Engineer: The target is Crr, the glucose-specific phosphotransferase enzyme IIA component from Bacillota: MFNIFKKKKYVDIYSPINGRLLKIEDVPDPVFSQKMVGDGVALEPTEGIVYSPVNGTLIQLFPTKHALGIKTEEGLEILIHIGMDTVEMKGNGFESFVSEGEKVKVGDKLIKFDMELVKKEHPLTSPIIITNMDIVDKIVKEPDGEEVKAGNTKVMRVYLK

The starting design is an 86-residue minibinder: SKLTREELEKKAEKDLKEIEEIIEDVADRGEITEEEKKKILKIIKGFKNKEKIEKLVKYAFEKPLTAMTAIQFLVTTDYLEELEKV

Backbone model:
């Protein structure tokens, strides 16, 4: 009875990358595919630009720019990791358009990455992970295999506890 | 046992710098050392994400680069949450 009259809170997460949607279980790295960090989805990029998937604050931009974190007003914490093992590129091929602490909106450009350079030694598969699953009731995910448009296609709806 | 905001900020700066240095050494060497593992485990005492980070530290012997990226993100978010409380 307590929650019967309460609106369900949810956050819609849009694709951050133009490409194809993958199940998180299909990421070629057990840290992501076994959900050690959290639950989510992944993208196989067709373009080397990362856009914001949510409205929020950029709480972390890694010095190498291969990963970043966004926190929404609802408190959802999202990690975007570009490619696999790309920290070892030491920022080569990565360029940012935003700084830590900036507010971002769905569709804002965040990172440009050189797909040809990355894929020489690294898979391009790029996970989008919700890391604070303790505040999550459930996630409704879109089917994998579809082509998605960054900032336009919803890929997840995250319901909050 | 309560830290001021300034004390917590200074502790966070020191610990995050140590994590960043470990990541650089791991990236150059291709592996994590037992000493580095112990440093991480000491930093994360009392964190909300302690158990998750402990699992990632154990896994870092198998695939260190991805595990270290995840660890750095979680330590950062745990410190940001602690700073919000003070």

How does it sit?

Analyst: Every structure and effect here is predicted, not measured. The binder's fourth helix carries most of the interface: Phe73 nestles against target Ile78 and Leu79, Thr69 meets target Phe62, His66 and His81, and Thr66 hydrogen-bonds to target Asp29 and Asp85. The third helix covers target Val31 and Met36, and salt bridges line the edges.

Engineer: What do Lys52 to Glu and Leu80 to Tyr do to the binder?

Analyst: The mutant ranks far lower. Lys52 hydrogen-bonds to the target backbone at Val37 and Thr131, whereas glutamate cannot donate such bonds and only grazes target Met36. Tyr80 keeps contact with target Ile59 and adds a backbone hydrogen bond, so position 52 is the likelier cause.

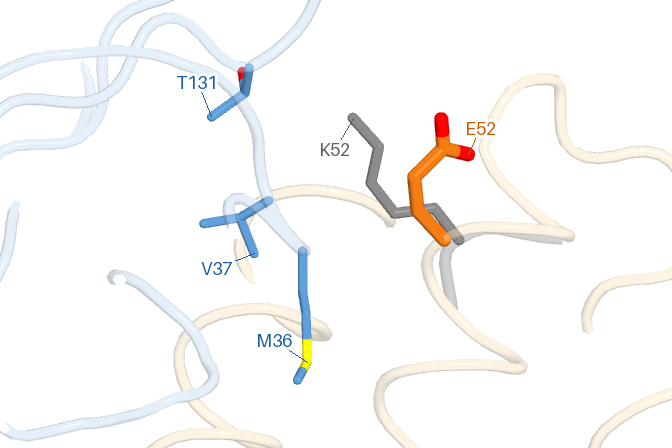
Lys52 to Glu, with the old side chain gray, the new one orange, and target Met36, Val37 and Thr131 blue. In every panel, a dashed line is a polar contact in that particular model; a bond that most other predictions lack is treated as absent in the text.

Engineer: And Ala70 to Lys with Gln72 to Arg?

Analyst: They are expected to reduce affinity sharply. Ala70 brushes target Val31 and Val37, and Gln72 rests on target Phe62. Long cationic side chains may suit these nonpolar surfaces poorly, but the mutant cannot be placed reliably.

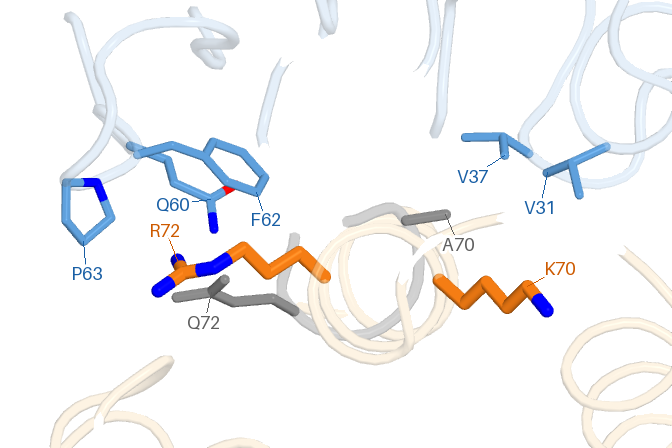
Ala70 to Lys and Gln72 to Arg, with target Val31, Val37 and Phe62.

Engineer: How about Leu56 to Phe and Tyr59 to Val?

Analyst: That pair ranks far lower. Both original residues cover target Val31 and Met36. A rigid ring may not fit where leucine does, though no dependable binding mode emerges to show this.

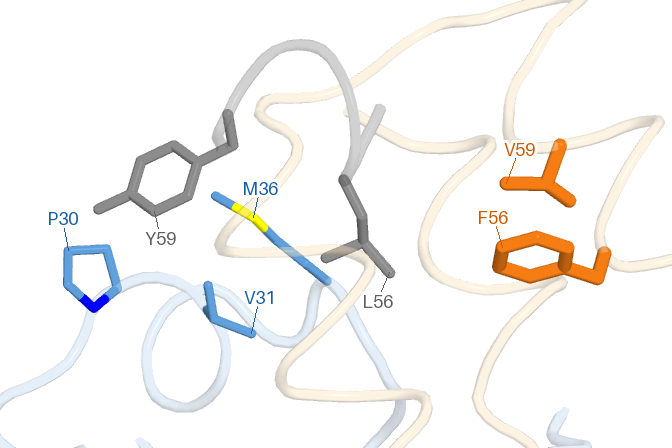
Leu56 to Phe and Tyr59 to Val, overlaid on the earlier pose beside target Pro30, Val31 and Met36.

Engineer: What follows from Asp28 to Ala and Lys63 to Thr?

Analyst: Affinity is expected to be reduced. Asp28 forms a salt bridge with target Lys90, as Lys63 does with target Asp29 and Asp85. Neither replacement holds a contact, suggesting that polar pairing at the rim matters.

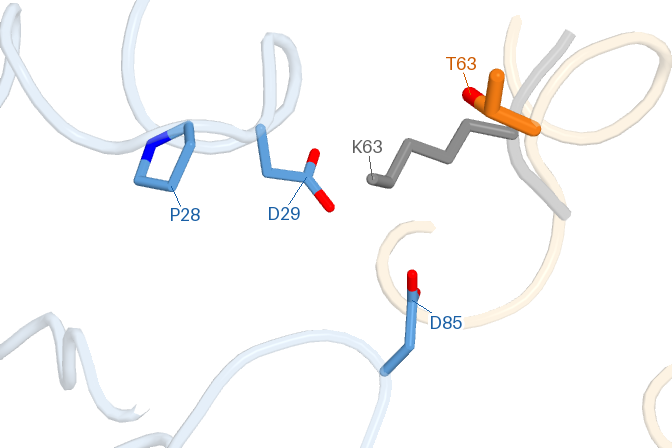
Lys63 to Thr, with target Asp29 and Asp85.

Engineer: Leu56 to Glu with Ala70 to Val?

Analyst: This mutant ranks much lower, and its placement is uncertain. Putting a charge where leucine covers target Val31 and Met36 is probably costly, although the bulkier Val70 could contribute.

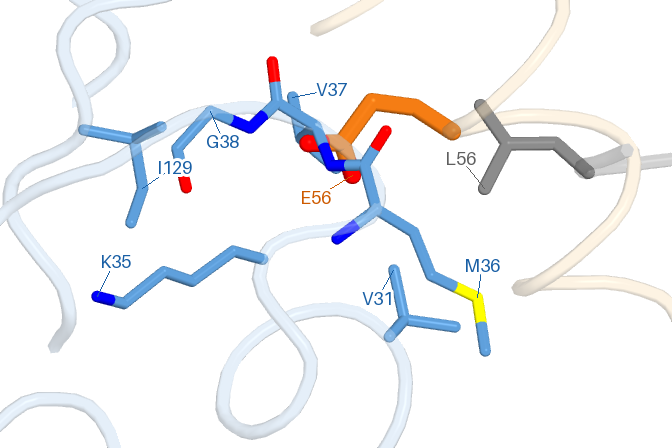
Leu56 to Glu, overlaid on the earlier pose beside target Val31, Met36 and Val37.

Engineer: What about Leu56 to Tyr and Leu80 to Ser?

Analyst: A large reduction in affinity is expected, with no trustworthy arrangement of the complex. Tyrosine may crowd target Val31 and Met36, while serine offers target Ile59 less nonpolar surface. Leu56 looks sensitive, but none of these mutants changes it alone.

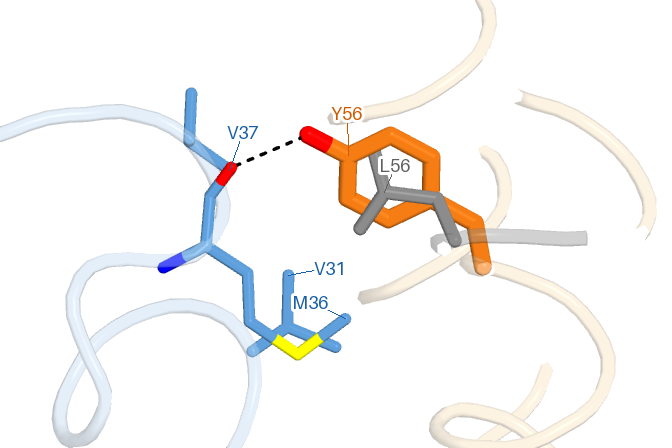
Leu56 to Tyr, with target Val31, Met36 and Val37.

Engineer: And Phe73 to Val with Glu84 to Ile?

Analyst: They rank far below the starting design. Valine probably cannot fill the ring's place against target Gly69, Ile78 and Leu79, and isoleucine cannot keep the salt bridge to target Lys71. How this mutant would sit is unresolved.

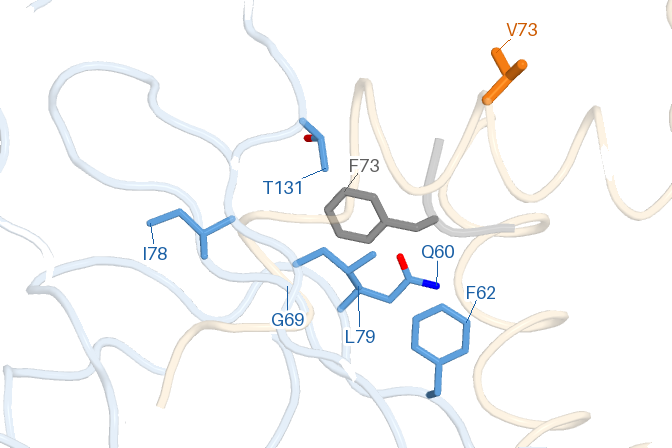
Phe73 to Val, overlaid on the earlier pose beside target Gly69, Ile78 and Leu79.

Engineer: How do Glu24 to Met and Tyr59 to Ala fare?

Analyst: The mutant ranks higher and becomes the working design. Glu24 has no stable partner, whereas Met24 lies against target Thr64. Ala59 retains target Met36 but gives up target Pro30 and Val31, which binder Lys63 now covers. Either the added packing or this rearrangement could explain the gain.

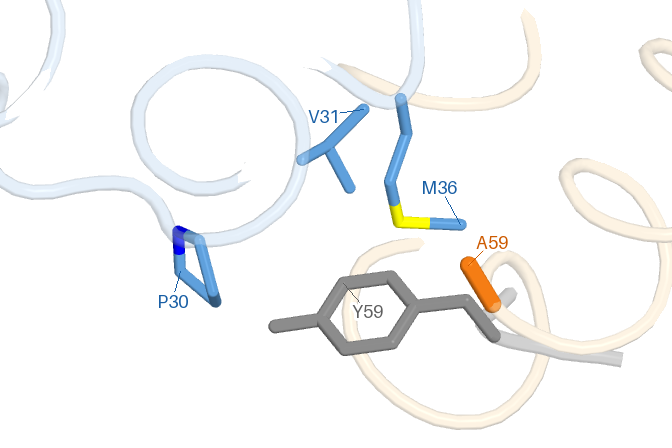
Tyr59 to Ala, with target Pro30, Val31 and Met36.

Engineer: On that background, what about Glu20 to Met and Thr69 to His?

Analyst: These are expected to reduce affinity greatly. Met20 adds contact with target Phe62, but His69 loses threonine's hydrogen bond to target His66, and binder Thr66 loses its bond to target Asp85. The larger ring may nudge the helix out of position.

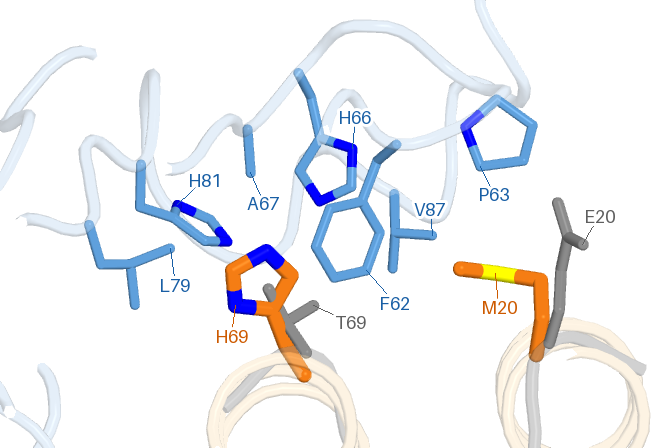
Glu20 to Met and Thr69 to His, with target Phe62, Pro63, His66 and His81.

Engineer: What happens with Thr66 to Arg and Leu74 to Asn?

Analyst: The mutant ranks far below the working design. Thr66 fits against target Val31 and Phe32 while bonding to target Asp29 and Asp85. Arginine complements their charge but may be too long for the space. Leu74 only skims target Thr131, so any cost of asparagine might lie in the binder's own fold. With no reliable model of this complex, both ideas remain tentative.

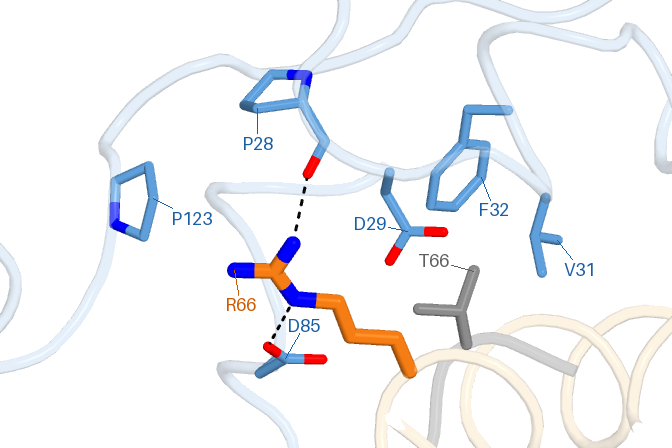
Thr66 to Arg, with target Asp29, Val31, Phe32 and Asp85.

Engineer: Ala27 to Val with Thr69 to Val?

Analyst: The ranking hardly moves, so neither is kept. Position 27 still touches target Val87. Val69 stays against target Phe62 and His66 without the hydrogen bond, suggesting that threonine's size matters more than its hydroxyl.

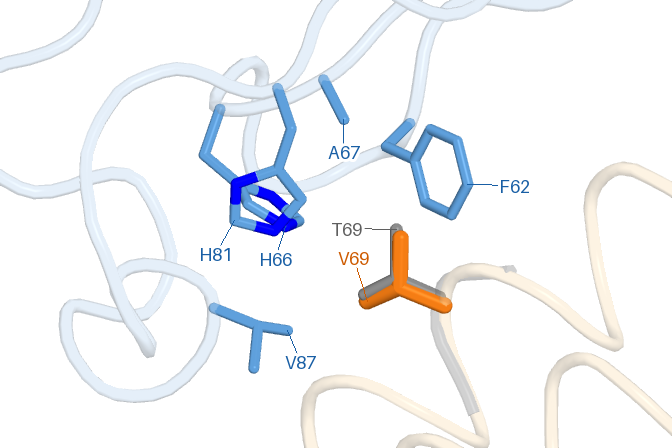
Thr69 to Val, with target Phe62, His66, His81 and Val87.

Engineer: What is the effect of Leu65 to Glu and Glu84 to Tyr?

Analyst: Together they are expected to reduce affinity. Leu65 lies across target Asp85, Val87 and Glu88, whereas Glu65 keeps only the valine contact and brings a negative charge close to target Glu88. Tyr84 gives up the salt bridge to target Lys71 and finds no lasting partner. Repulsion and the lost charge pair could each contribute.

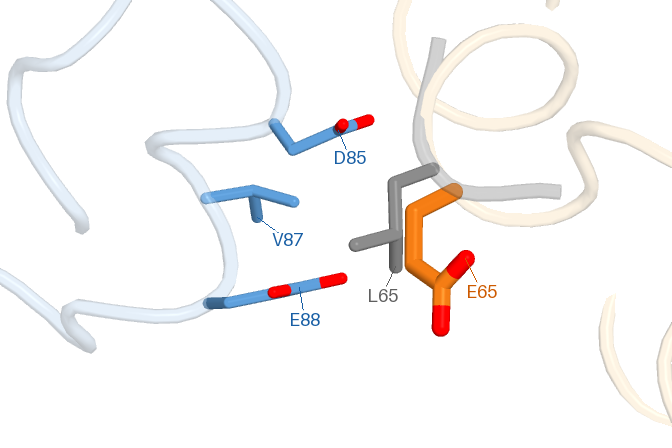
Leu65 to Glu, with target Asp85, Val87 and Glu88.

Engineer: And Glu20 to Gln with Ala70 to Glu?

Analyst: That mutant ranks lower. Gln20 rests on target Pro63 just as glutamate does. Glu70 keeps alanine's contact with target Val37 and also reaches target Phe32, but pressing a carboxylate against nonpolar side chains probably costs more in lost hydration than the extra contact repays.

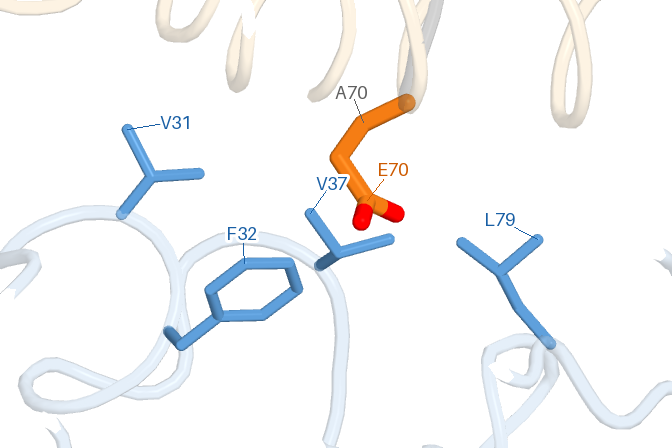
Ala70 to Glu, with target Val31, Phe32 and Val37.

Engineer: Where do Gln72 to Tyr and Thr76 to His rank?

Analyst: About level with the working design, which stays as it is. Tyr72 keeps target Phe62 and adds target Gln60, while His76 preserves threonine's hydrogen bond to that glutamine. Elsewhere, binder Thr66 loses its bond to target Asp85, and binder Phe73 loses target Glu77 and Ile78, so gains and losses may cancel.

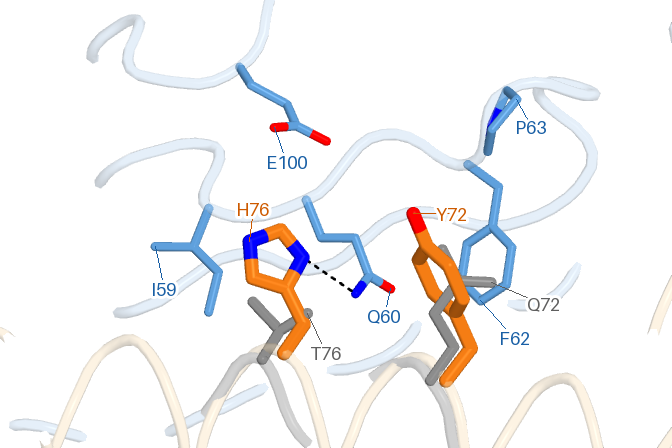
Gln72 to Tyr and Thr76 to His, with target Gln60 and Phe62.

Engineer: How about Ile23 to Lys and Glu81 to Asn?

Analyst: They are expected to enhance affinity, and both join the working design. Ile23 only grazes target Phe62, whereas Lys23 settles against target Val87, presumably through its long hydrocarbon stem. Glu81 has no consistent partner, but Asn81 hydrogen-bonds to target Lys71 and Glu77. A neutral amide can both donate and accept, which may suit that oppositely charged pair. Neither substitution can be credited alone.

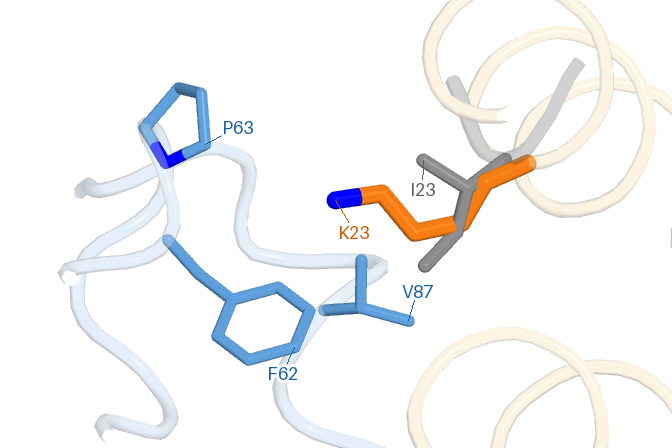
Ile23 to Lys, with target Phe62, Pro63 and Val87.

Engineer: From there, what do Leu65 to Ser and Thr66 to Ile do?

Analyst: Predicted affinity is essentially unchanged, and neither is carried forward. Ser65 trades contact with target Val87 for a hydrogen bond to target Glu88. Ile66 loses the bonds to target Asp29 and Asp85, but stays against target Val31 and Phe32 and reaches target Met84. Extra nonpolar packing may make up for the missing hydroxyl.

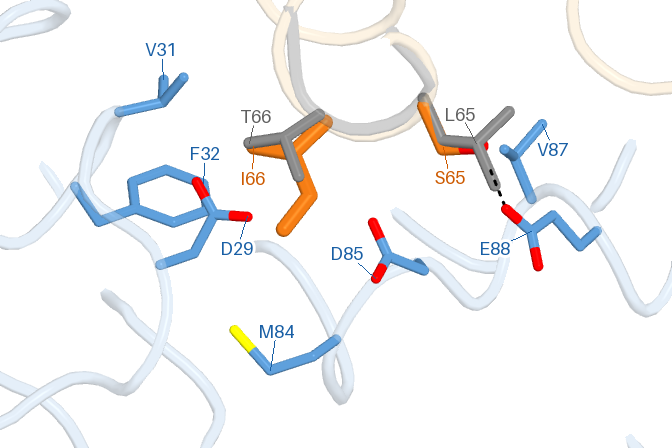
Leu65 to Ser and Thr66 to Ile, with target Asp29, Phe32, Met84, Asp85 and Glu88.

Engineer: Leu65 to Lys with Phe73 to Trp?

Analyst: The mutant ranks about the same, leaving the working design in place. Lys65 retains leucine's contacts and adds a salt bridge to target Glu88. Trp73 covers the same target strands as phenylalanine, also touching target Glu77 and hydrogen-bonding to target Thr131. Both seem to fit, and the contacts do not explain why these additions bring no gain.

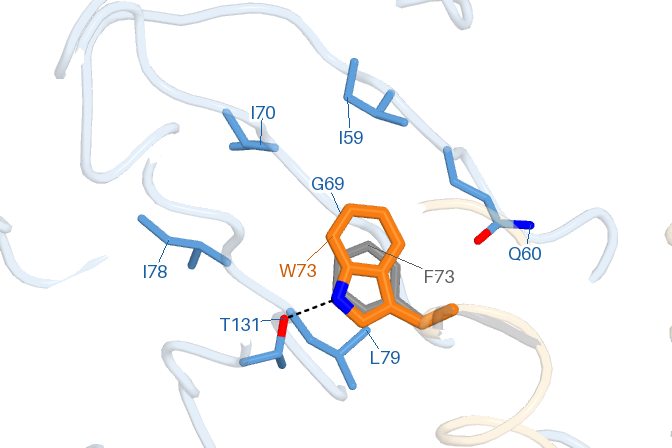
Phe73 to Trp, with target Gln60, Gly69, Ile78, Leu79 and Thr131.

Engineer: And Asp28 to Asn with Thr66 to Ile?

Analyst: Little change in affinity is expected, so they are not adopted. Asn28 replaces the salt bridge to target Lys90 with a hydrogen bond. Ile66 again exchanges hydrogen bonds for packing, here with target His81 and Met84, while binder Lys63 loses its salt bridge to target Asp29. The rim seems to tolerate some loss of charge pairing when other contacts remain.

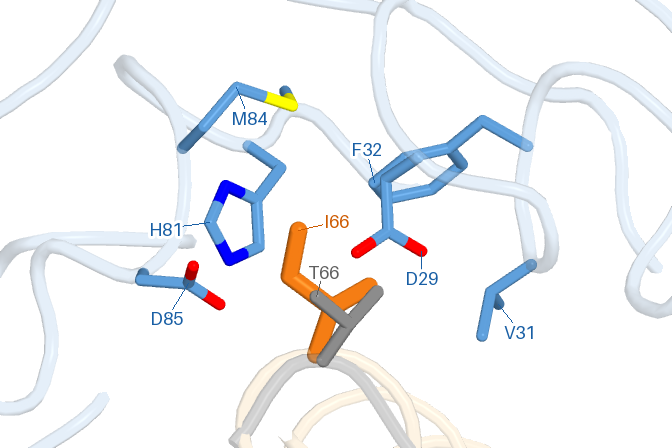
Thr66 to Ile, with target Asp29, Val31, Phe32, His81 and Met84.

Engineer: Which design ranks highest overall?

Analyst: The one carrying Ile23 to Lys, Glu24 to Met, Tyr59 to Ala and Glu81 to Asn. It ranks far higher than the start, and its interface is predicted with confidence. Its sequence is: SKLTREELEKKAEKDLKEIEEIKMDVADRGEITEEEKKKILKIIKGFKNKEKIEKLVKAAFEKPLTAMTAIQFLVTTDYLNELEKV

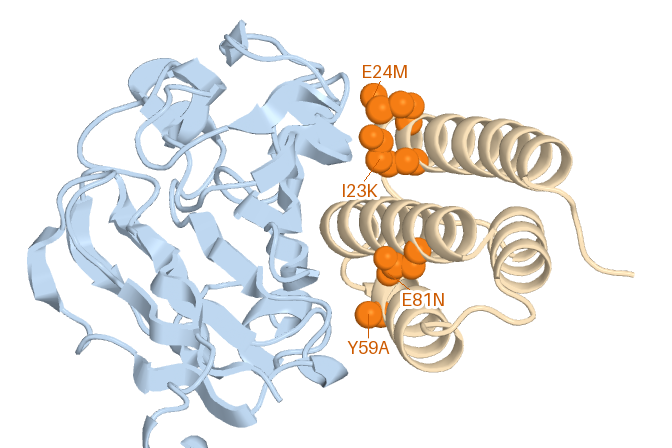
The whole final complex, with the target pale blue, the binder pale orange, and the substituted Lys23, Met24, Ala59 and Asn81 as orange spheres.

Engineer: What does this target want from a binder?

Analyst: Because the substitutions come in pairs, preferences at single positions are inferences. On the binder's fourth helix, the predictions favor a large aromatic at 73 over target Ile78 and Leu79, compact threonine or valine at 69, threonine or isoleucine at 66, and a small alanine at 70. On the third helix, they favor leucine at 56 against target Met36 and lysine at 52 to bond with the target backbone, while position 59 needs no ring.

At the rim, they favor complementary polar partners: Lys63 near target Asp29 and Asp85, aspartate or asparagine at 28 for target Lys90, and Asn81 and Glu84 by target Lys71. Lys23 and Met24 extend the first helix's packing, and positions 65, 72 and 76 accept some variety. The predictions argue against acidic side chains at 52, 56, 65 and 70, extra bulk at 56, 69 and 70, arginine at 66, and a small residue at 73.